# Side-chain replacements in a minibinder against FliJ

The target was FliJ from Deferribacterales, a helical protein involved in exporting the building blocks of the bacterial flagellum. The binder was an 89-residue miniprotein with three helices.

Target sequence: MNAKFKLEKVLEHRERIYELEKNKLGEFQNKLKTLTVQLENMLETEKQKNAEKEEAKLKGQLQFVRMYDEYILKLEGHRKTMERMVYDARIVVERQKKKTVQAMNNHKILIKLKEKHVKDYAAYLDKEEMKMIDELIVSRSGRNE

Starting binder sequence: QTREERMDELIAEAERLADQQEEIIARLDAYAAEVEPALAPFPEDDPYVAPFLALLARLDSEPAARDEAERARLQDQQNRLIRRLKRLL

The predicted pose of the binder on its target:
Amino acid sequence: MNAKFKLEKVLEHRERIYELEKNKLGEFQNKLKTLTVQLENMLETEKQKNAEKEEAKLKGQLQFVRMYDEYILKLEGHRKTMERMVYDARIVVERQKKKTVQAMNNHKILIKLKEKHVKDYAAYLDKEEMKMIDELIVSRSGRNE
Amino acid sequence: QTREERMDELIAEAERLADQQEEIIARLDAYAAEVEPALAPFPEDDPYVAPFLALLARLDSEPAARDEAERARLQDQQNRLIRRLKRLL
């Protein structure tokens, strides 16, 4: 029985693929997190500017109210664009998760085959040791007779 | 033909399929490597987003989709060979 695992090259290939997919997932998750924080900040700015507009209305400052209306319309447009970007990034992360899980499972199949090979080789060596001991016993018995 | 000879043939084919997949992965990575940052219309959101979306558009292009489909097919072939090897082992 051979000590070498015959599918080692395939195992190394699947390990490289799993590491690549795992690294892509981490990168995409970090980008989604950054986009989500940016969207939260834009929502807070929009709320703040609406509150400032309402204060200007109470003070009768009609020129400032118009300025706030124009700025809030711009903020709303930017927010909706960011909402779409977050949605698209979330879809990309989910797609990459599936690819990473598939690569992980494909790698695990070969890990388990290698573990079985190592166990089987150890058992083979134990059997060969027992055969040598038995042959030694028989040889000694034949000489003493 | 012997069981050992059948096993060796299947192992060699699984290795060839791995090599073919590596070539396809290199092409897919080359599609991704051409992404450059674009100037954003809004400084707080664009240095991370436009390159990310451009990368996805290149990876979802027709050539990239064909190469990924071929890679997936080779992976399925290799998985079938490995299942046959498990039965011989």
């Amino acid at each position: 029985m051979n000590a070498k695992f015959k599918l080692e090259k395939v195992l190394e290939h699947r390990e490289r693929i799993y590491e690549l997919e795992k690294n892509k997932l981490g990168e995409f998750q970090n980008k989604l997190k950054t986009l989500t924080v940016q969207l939260e900040n834009m929502l807070e700015t929009e709320k703040q500017k609406n509150a400032e507009k309402e204060e200007a209305k109470l003070k009768g400052q009609l020129q400032f109210v118009r300025m706030y209306d124009e700025y809030i319309l711009k903020l709303e447009g930017h927010r909706k664009t960011m909402e779409r970007m977050v949605y698209d990034a979330r879809i990309v992360v989910e797609r990459q998760k599936k690819k990473t899980v598939q690569a992980m499972n494909n790698h695990k199949i070969l890990i388990k085959l290698k573990e079985k090979h190592v166990k089987d080789y150890a058992a083979y060596l134990d059997k060969e040791e027992m055969k040598m001991i038995d042959e030694l016993i028989v040889s000694r018995s034949g000489r003493n007779e | 033909q012997t069981r050992e000879e059948r096993m060796d043939e299947l192992i060699a084919e699984a290795e060839r399929l791995a090599d073919q997949q590596e070539e396809i992965i290199a092409r897919l990575d080359a599609y991704a490597a051409e992404v450059e940052p674009a100037l954003a219309p809004f400084p707080e959101d664009d240095p991370y987003v436009a390159p990310f979306l451009a990368l996805l558009a290149r990876l979802d292009s027709e050539p990239a989709a064909r190469d990924e489909a071929e890679r997936a097919r080779l992976q399925d072939q290799q998985n079938r060979l490995i299942r046959r090897l498990k039965r011989l082992l």

The site ran mostly along the target's helices. Binder helix 1 lay against target K6, L7, K9, H13, R16 and I17. Helix 2 met a largely nonpolar surface including target F28, L35, M85 and V92, while helix 3 reached target L7, R14, L110 and L113.

All structures and binding effects here are model predictions, and experiments might show something different. Each step was compared with the working design, the best one found up to that point.

## Step 1: I82L and K86L

With I82L and K86L in helix 3, predicted binding was unchanged. Residue 82 traded target L110 for target L7, and L86 rested against target L113 as the lysine had. One nonpolar contact apparently substituted for another, and the starting sequence remained the working design.

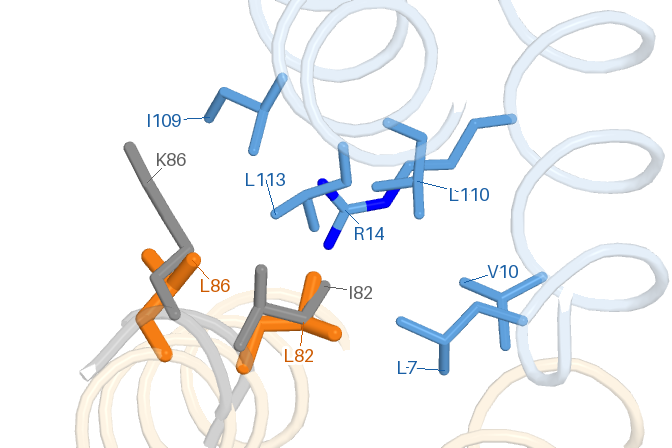
I82L and K86L near target L7, L110 and L113, with old side chains gray, new ones orange and target residues blue. Here and below, any dashes link polar atoms that lie close in one sampled model; the text goes by what most predictions agree on, which may be fewer bonds.

## Step 2: E15D and E22K

The helix 1 replacements E15D and E22K were predicted to destabilize the complex. Binder E15 had lain against target K9, while E22 hydrogen-bonded to target H13 and formed a salt bridge with target R16. The variant could not be placed reliably, but a lysine facing arginine would plausibly turn attraction into repulsion. Neither was kept.

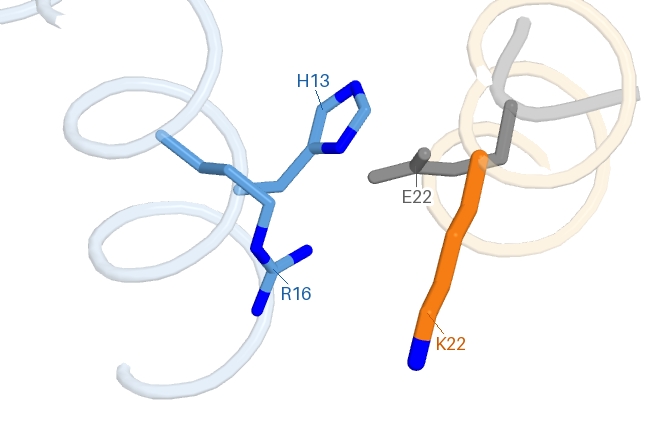
E22K with target H13 and R16.

## Step 3: E68D and I82R

Combining E68D and I82R in helix 3 was predicted to be severely damaging, and the pair was dropped. Binder E68 had only grazed target K99, and I82 had sat against target L110. The new binding geometry was uncertain, though arginine may be unwelcome among nonpolar residues and close to target R14.

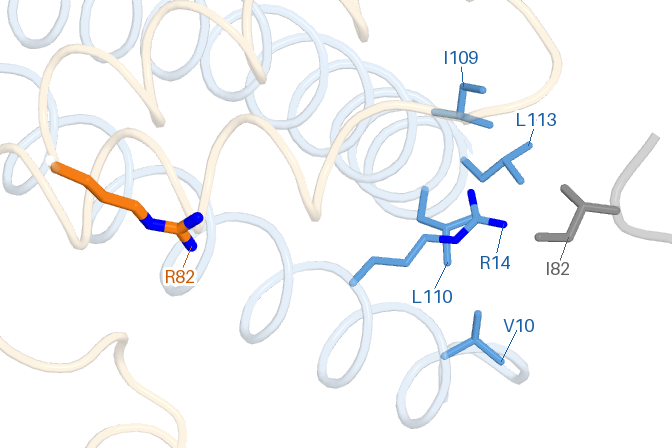
I82R, overlaid on the earlier design's pose, near target R14, L110 and L113.

## Step 4: A18G and N79L

A18G in helix 1 and N79L in helix 3 made the binder far less likely to bind, by the model, which found no dependable arrangement. Binder A18 had touched target H13, and N79 had hydrogen-bonded to target R14. Glycine tends to loosen helices and leucine's side chain cannot hydrogen-bond, so either could have contributed. Both were discarded.

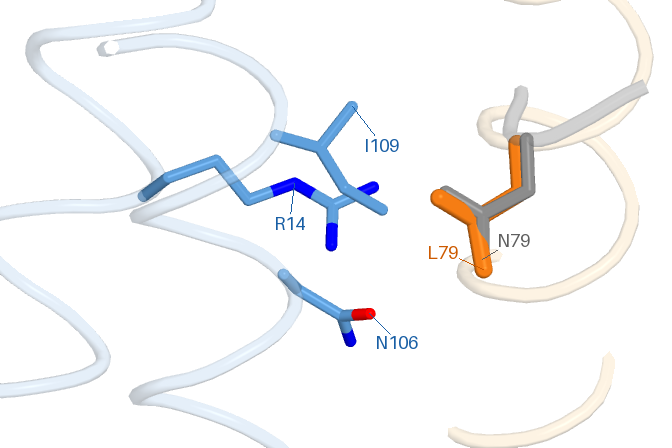
N79L beside target R14, N106 and I109.

## Step 5: E44Q

E44Q, in the loop between helices 1 and 2, was predicted to stabilize the complex. Neither side chain made a consistent target contact at this stage, and binder Y48 lost its contact with target T34, so the contacts did not explain the gain. Removing a charge from an acidic loop may have helped. Q44 entered the working design.

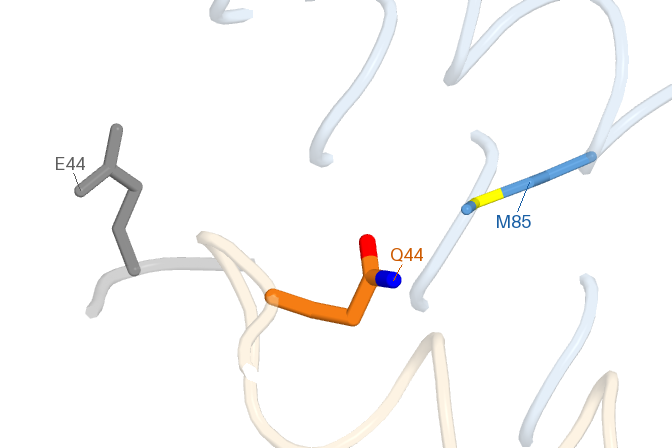
E44Q near target M85, with the old binder overlaid on the new pose.

## Step 6: E15S and L85K

Predicted binding was sharply reduced by E15S in helix 1 with L85K in helix 3, and neither was retained. The original residues had rested against target K9 and L7, respectively. No trustworthy structure emerged, but serine offers less reach than glutamate, and a charged lysine is a poor partner for leucine.

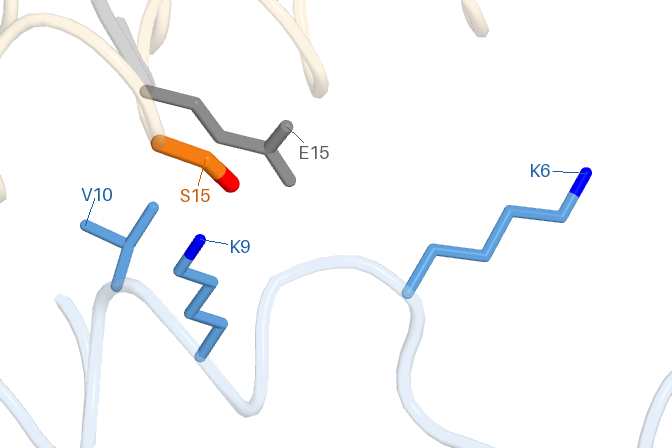
E15S with target K6, K9 and V10.

## Step 7: E68Y and Q78N

The helix 3 pair E68Y and Q78N was predicted to diminish binding greatly and was set aside. Binder E68 had been marginal to the interface, whereas Q78 had hydrogen-bonded to target R14. Asparagine has the same amide on a shorter stalk and might fall short, although the variant's placement was too uncertain to tell.

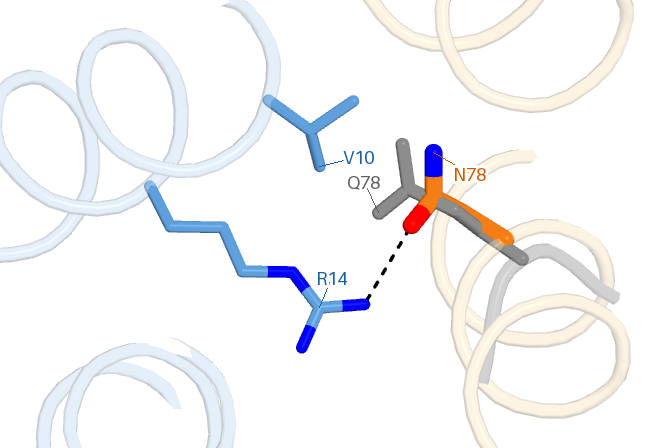
Q78N near target V10 and R14.

## Step 8: A14V and L56K

A14V in helix 1 and L56K in helix 2 were together predicted to be damaging. Binder V14 firmed up a faint contact with target V10, and K56 stayed against target V92 while adding a salt bridge to target D88. The cost of bringing a charge onto a nonpolar patch may have outweighed these additions. The working design stood.

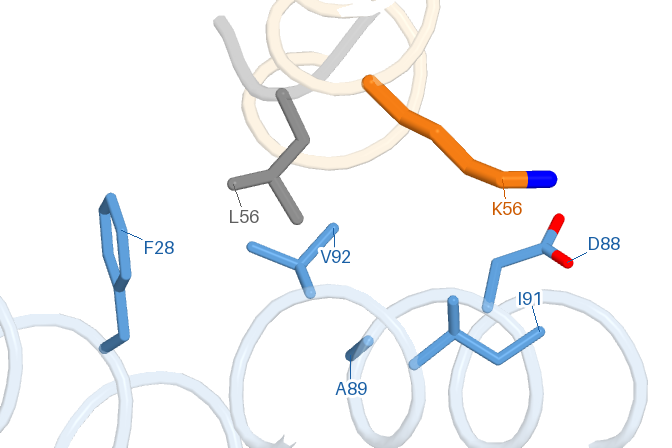
L56K among target F28, D88 and V92.

## Step 9: A18V and A72Q

Predicted binding was improved by A18V in helix 1 together with A72Q in helix 3. The larger V18 kept target H13 and also reached target V10, while Q72 hydrogen-bonded to target Q102, where alanine had made no lasting contact. Either gain could have offset the lost salt bridge between binder E4 and target K6. Both replacements were carried forward.

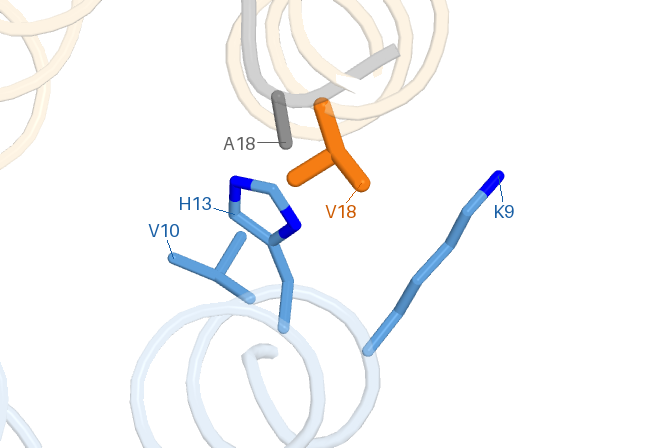
A18V against target K9, V10 and H13.

## Step 10: E22Y and Q72H

With E22Y in helix 1 and Q72H in helix 3, the design was less likely to bind, by the model. Tyrosine lay against target H13 and R16 but lacked glutamate's hydrogen bond and salt bridge, and H72 only brushed target Q102. Ring contacts seemed a poor exchange for matched polar interactions, and neither replacement stayed.

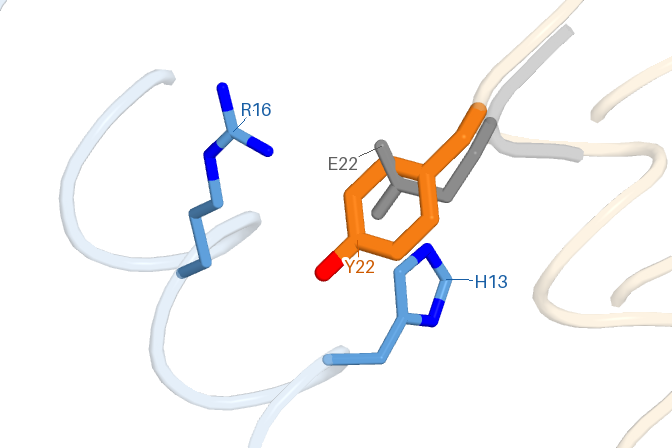
E22Y beside target H13 and R16.

## Step 11: Q75D and I82F

Q75D and I82F, both in helix 3, were predicted to destabilize the complex severely and were rejected. Binder Q75 had skimmed target R14 and N106, while I82 now sat loosely among target V10, R14, I109, L110 and L113. Phenylalanine might have been too bulky there, but without a credible modelled complex the cause remained open.

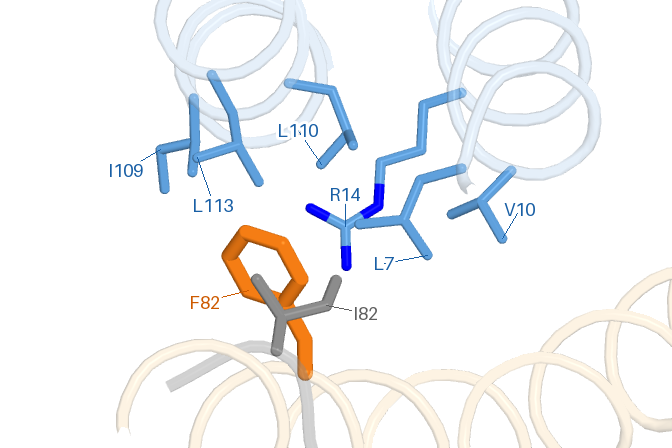
I82F surrounded by target V10, R14, I109, L110 and L113.

## Step 12: D60Y and Q75W

D60Y in helix 2 and Q75W in helix 3 were predicted to be tolerated, with no net gain. Residue 60 lost its salt bridge to target R95, while the broad W75 ring settled against target R14, I17 and N106. The binder shifted and gave up contacts with target T34 and M85, among others. Gains and losses appeared to cancel, and the working design was left alone.

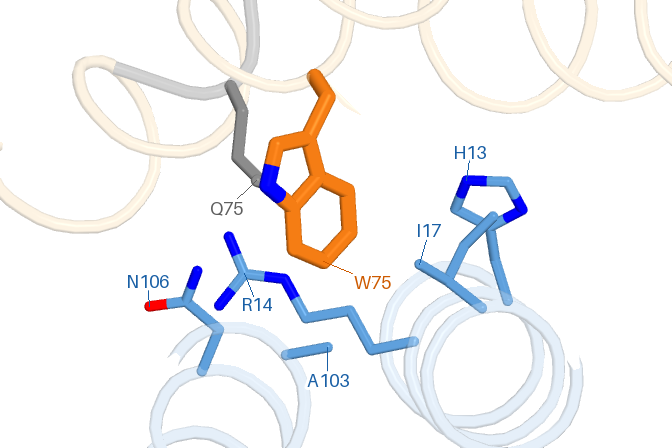
Q75W with target R14, I17 and N106.

## Step 13: L85H

On its own, L85H in helix 3 was predicted to diminish binding sharply. Leucine had fitted against target L7, which the more polar histidine scarcely reached. Together with the earlier L85K result, this suggested a need for a nonpolar side chain here. Leucine was kept.

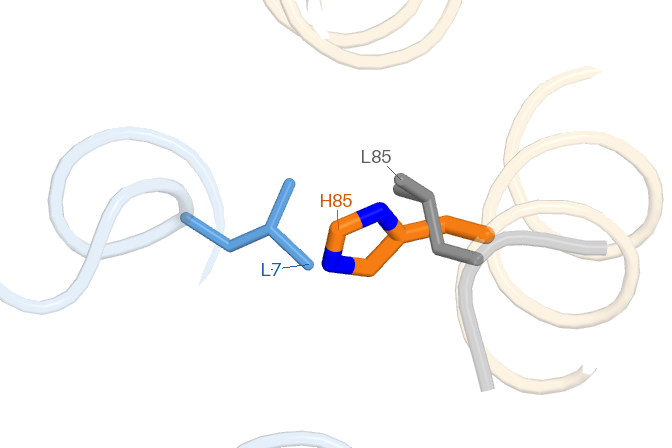
L85H next to target L7.

## Step 14: L55I and L56I

The neighboring helix 2 replacements L55I and L56I were predicted to be advantageous. Residue 55 had no stable target contact in either form, and I56 met target F28 and V92 just as leucine had. Contacts with target I17 and T34 were lost elsewhere, so the gain had no evident source in the contacts. Both isoleucines joined the working design.

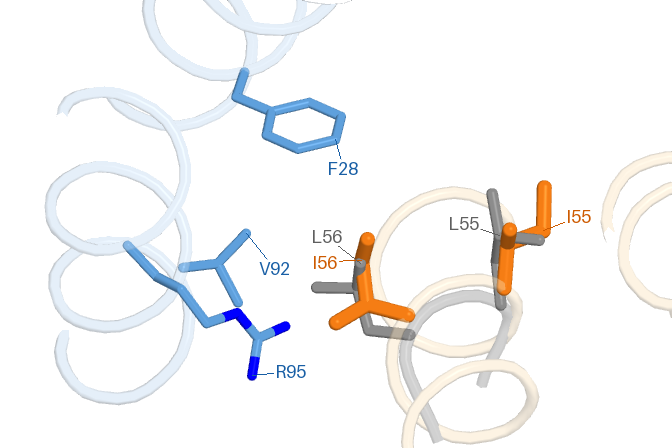
L55I and L56I near target F28, V92 and R95.

## Step 15: E15L and I82T

E15L in helix 1 with I82T in helix 3 left predicted binding greatly reduced. Binder L15 still touched target K9, and T82 gained a hydrogen bond to target R14. However, binder D19 lost its salt bridge to target K9, and E22 its hydrogen bond to target H13. Disturbing this polar network may have cost more than new contacts repaid. The pair was dropped.

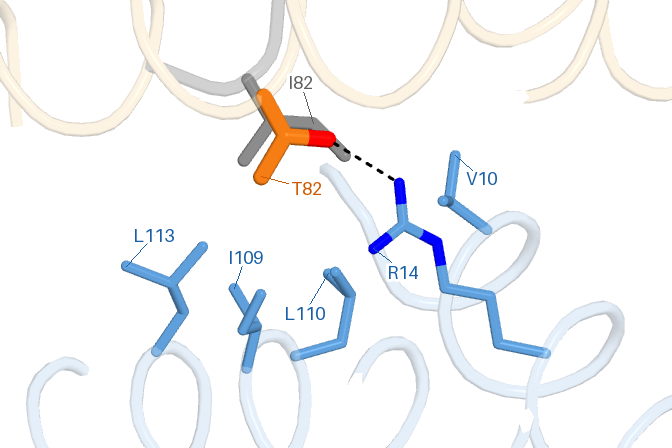
I82T among target V10, R14 and L110.

## Step 16: Q21H

The single helix 1 replacement Q21H was predicted to destabilize the complex. Glutamine had only grazed target H13, whereas histidine pressed against it and formed a hydrogen bond. Binder V18 lost target K9, but other contacts appeared, leaving the decline without a clear explanation. Glutamine stayed.

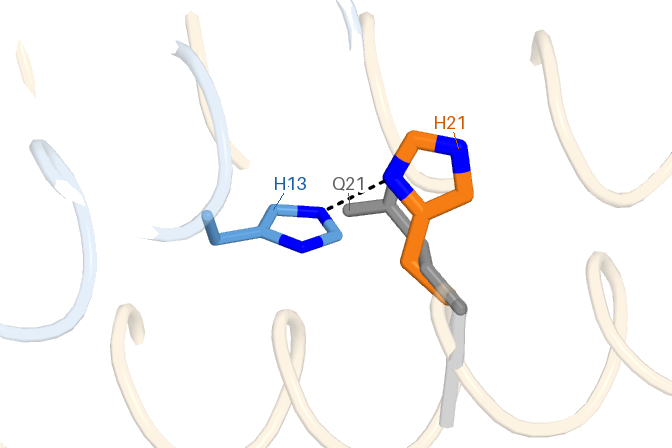
Q21H beside target H13.

## Step 17: I25M and I56R

I25M in helix 1 and I56R in helix 2 were predicted to be highly damaging, and neither was adopted. Methionine made fuller contact with target I17. Arginine kept target V92 and formed a salt bridge with target D88, but lost target F28. As with L56K, the ion pair may not have compensated for putting a charge in a nonpolar position.

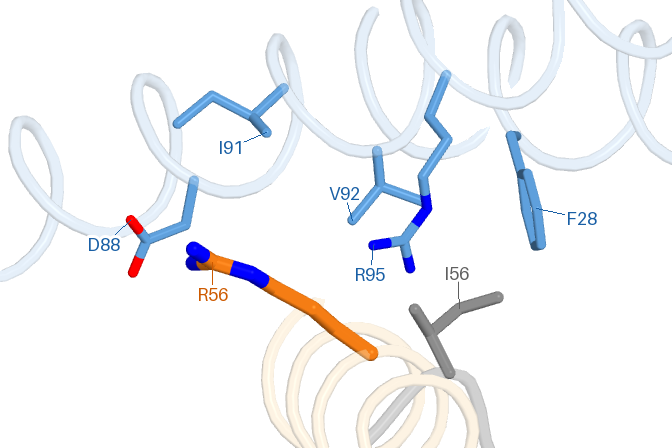
I56R with target F28, D88 and V92.

## Step 18: Q21R and E68S

By the model, Q21R in helix 1 plus E68S in helix 3 made binding much less likely. The original residues had only light contact with target H13 and K99, respectively, and the variant's position was unresolved. A shift toward positive charge may have suited this basic surface poorly. Both were discarded.

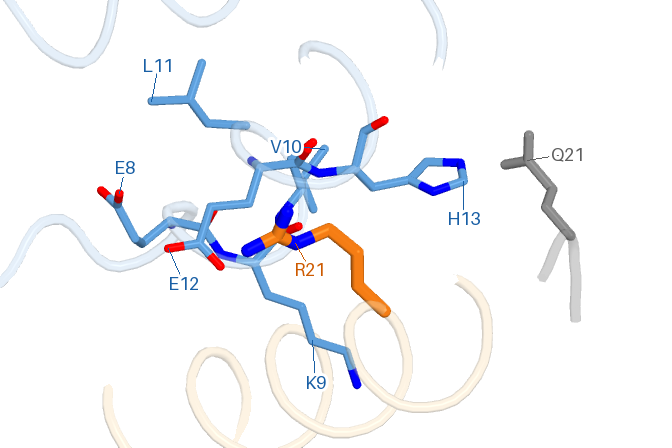
Q21R, overlaid on the earlier design's pose, near target K9, E12 and H13.

## Step 19: V18S and Q44N

Predicted binding was essentially unchanged by V18S in helix 1 and Q44N in the loop. Serine kept target H13 but lost target K9 and V10. Asparagine lacked the hydrogen bond that Q44 had by then formed with target H78. Binder I25 regained target I17, yet the contacts did not readily explain the tolerance. The working design was retained.

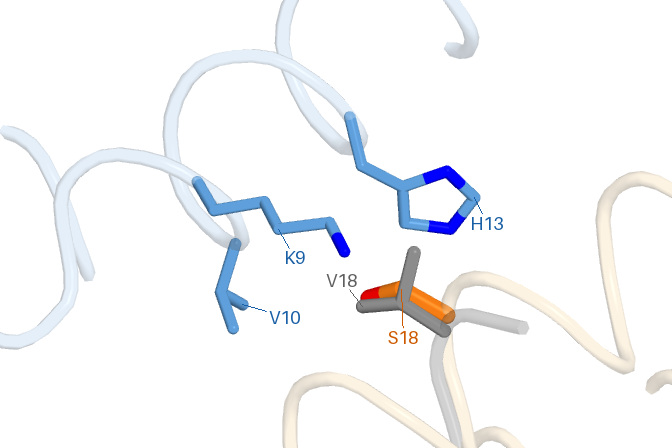
V18S near target K9, V10 and H13.

## The final design

The best design came from step 14 and carried A18V, E44Q, L55I, L56I and A72Q. Its predicted binding was greatly improved over the start, and its interface was modelled with confidence, although the hydrogen bond from binder Q72 was no longer among its steady contacts.

Final binder sequence: QTREERMDELIAEAERLVDQQEEIIARLDAYAAEVEPALAPFPQDDPYVAPFLAIIARLDSEPAARDEAERQRLQDQQNRLIRRLKRLL

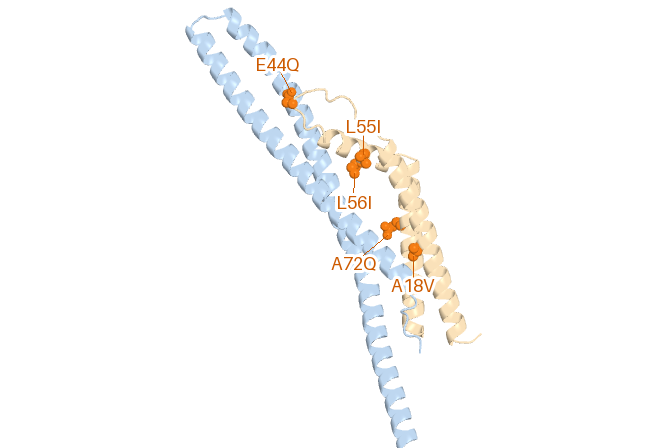
The final complex, with the target pale blue, the binder pale orange and side chains that differ from the start as orange spheres.

## What this target wants from a binder

The predictions favored acidic side chains along helix 1: binder D8 facing target K6, E15 and D19 facing target K9, and E22 engaging target H13 and R16. Amides at binder 78 and 79 hydrogen-bonded to target R14. A neutral amide was preferred to glutamate at binder 44, near target H78.

Nonpolar contacts carried much of the rest. Binder I11 and L85 covered target L7, while V49, F52, L53 and I56 lay along target L35, F28, M85 and V92. Leucine at binder 85 had the most direct support, and isoleucine or leucine suited 56 and 82. Valine or serine appeared acceptable at 18.

The predictions argued against positive charge at binder 22, 56, 82 and 85, histidine at 21 or 85, and disturbing the amides facing target R14. Most of these warnings came from paired replacements, so individual blame remained uncertain. An added hydrogen bond or salt bridge was not enough in itself, and the favored changes were modest ones that preserved the main polar and nonpolar pairings.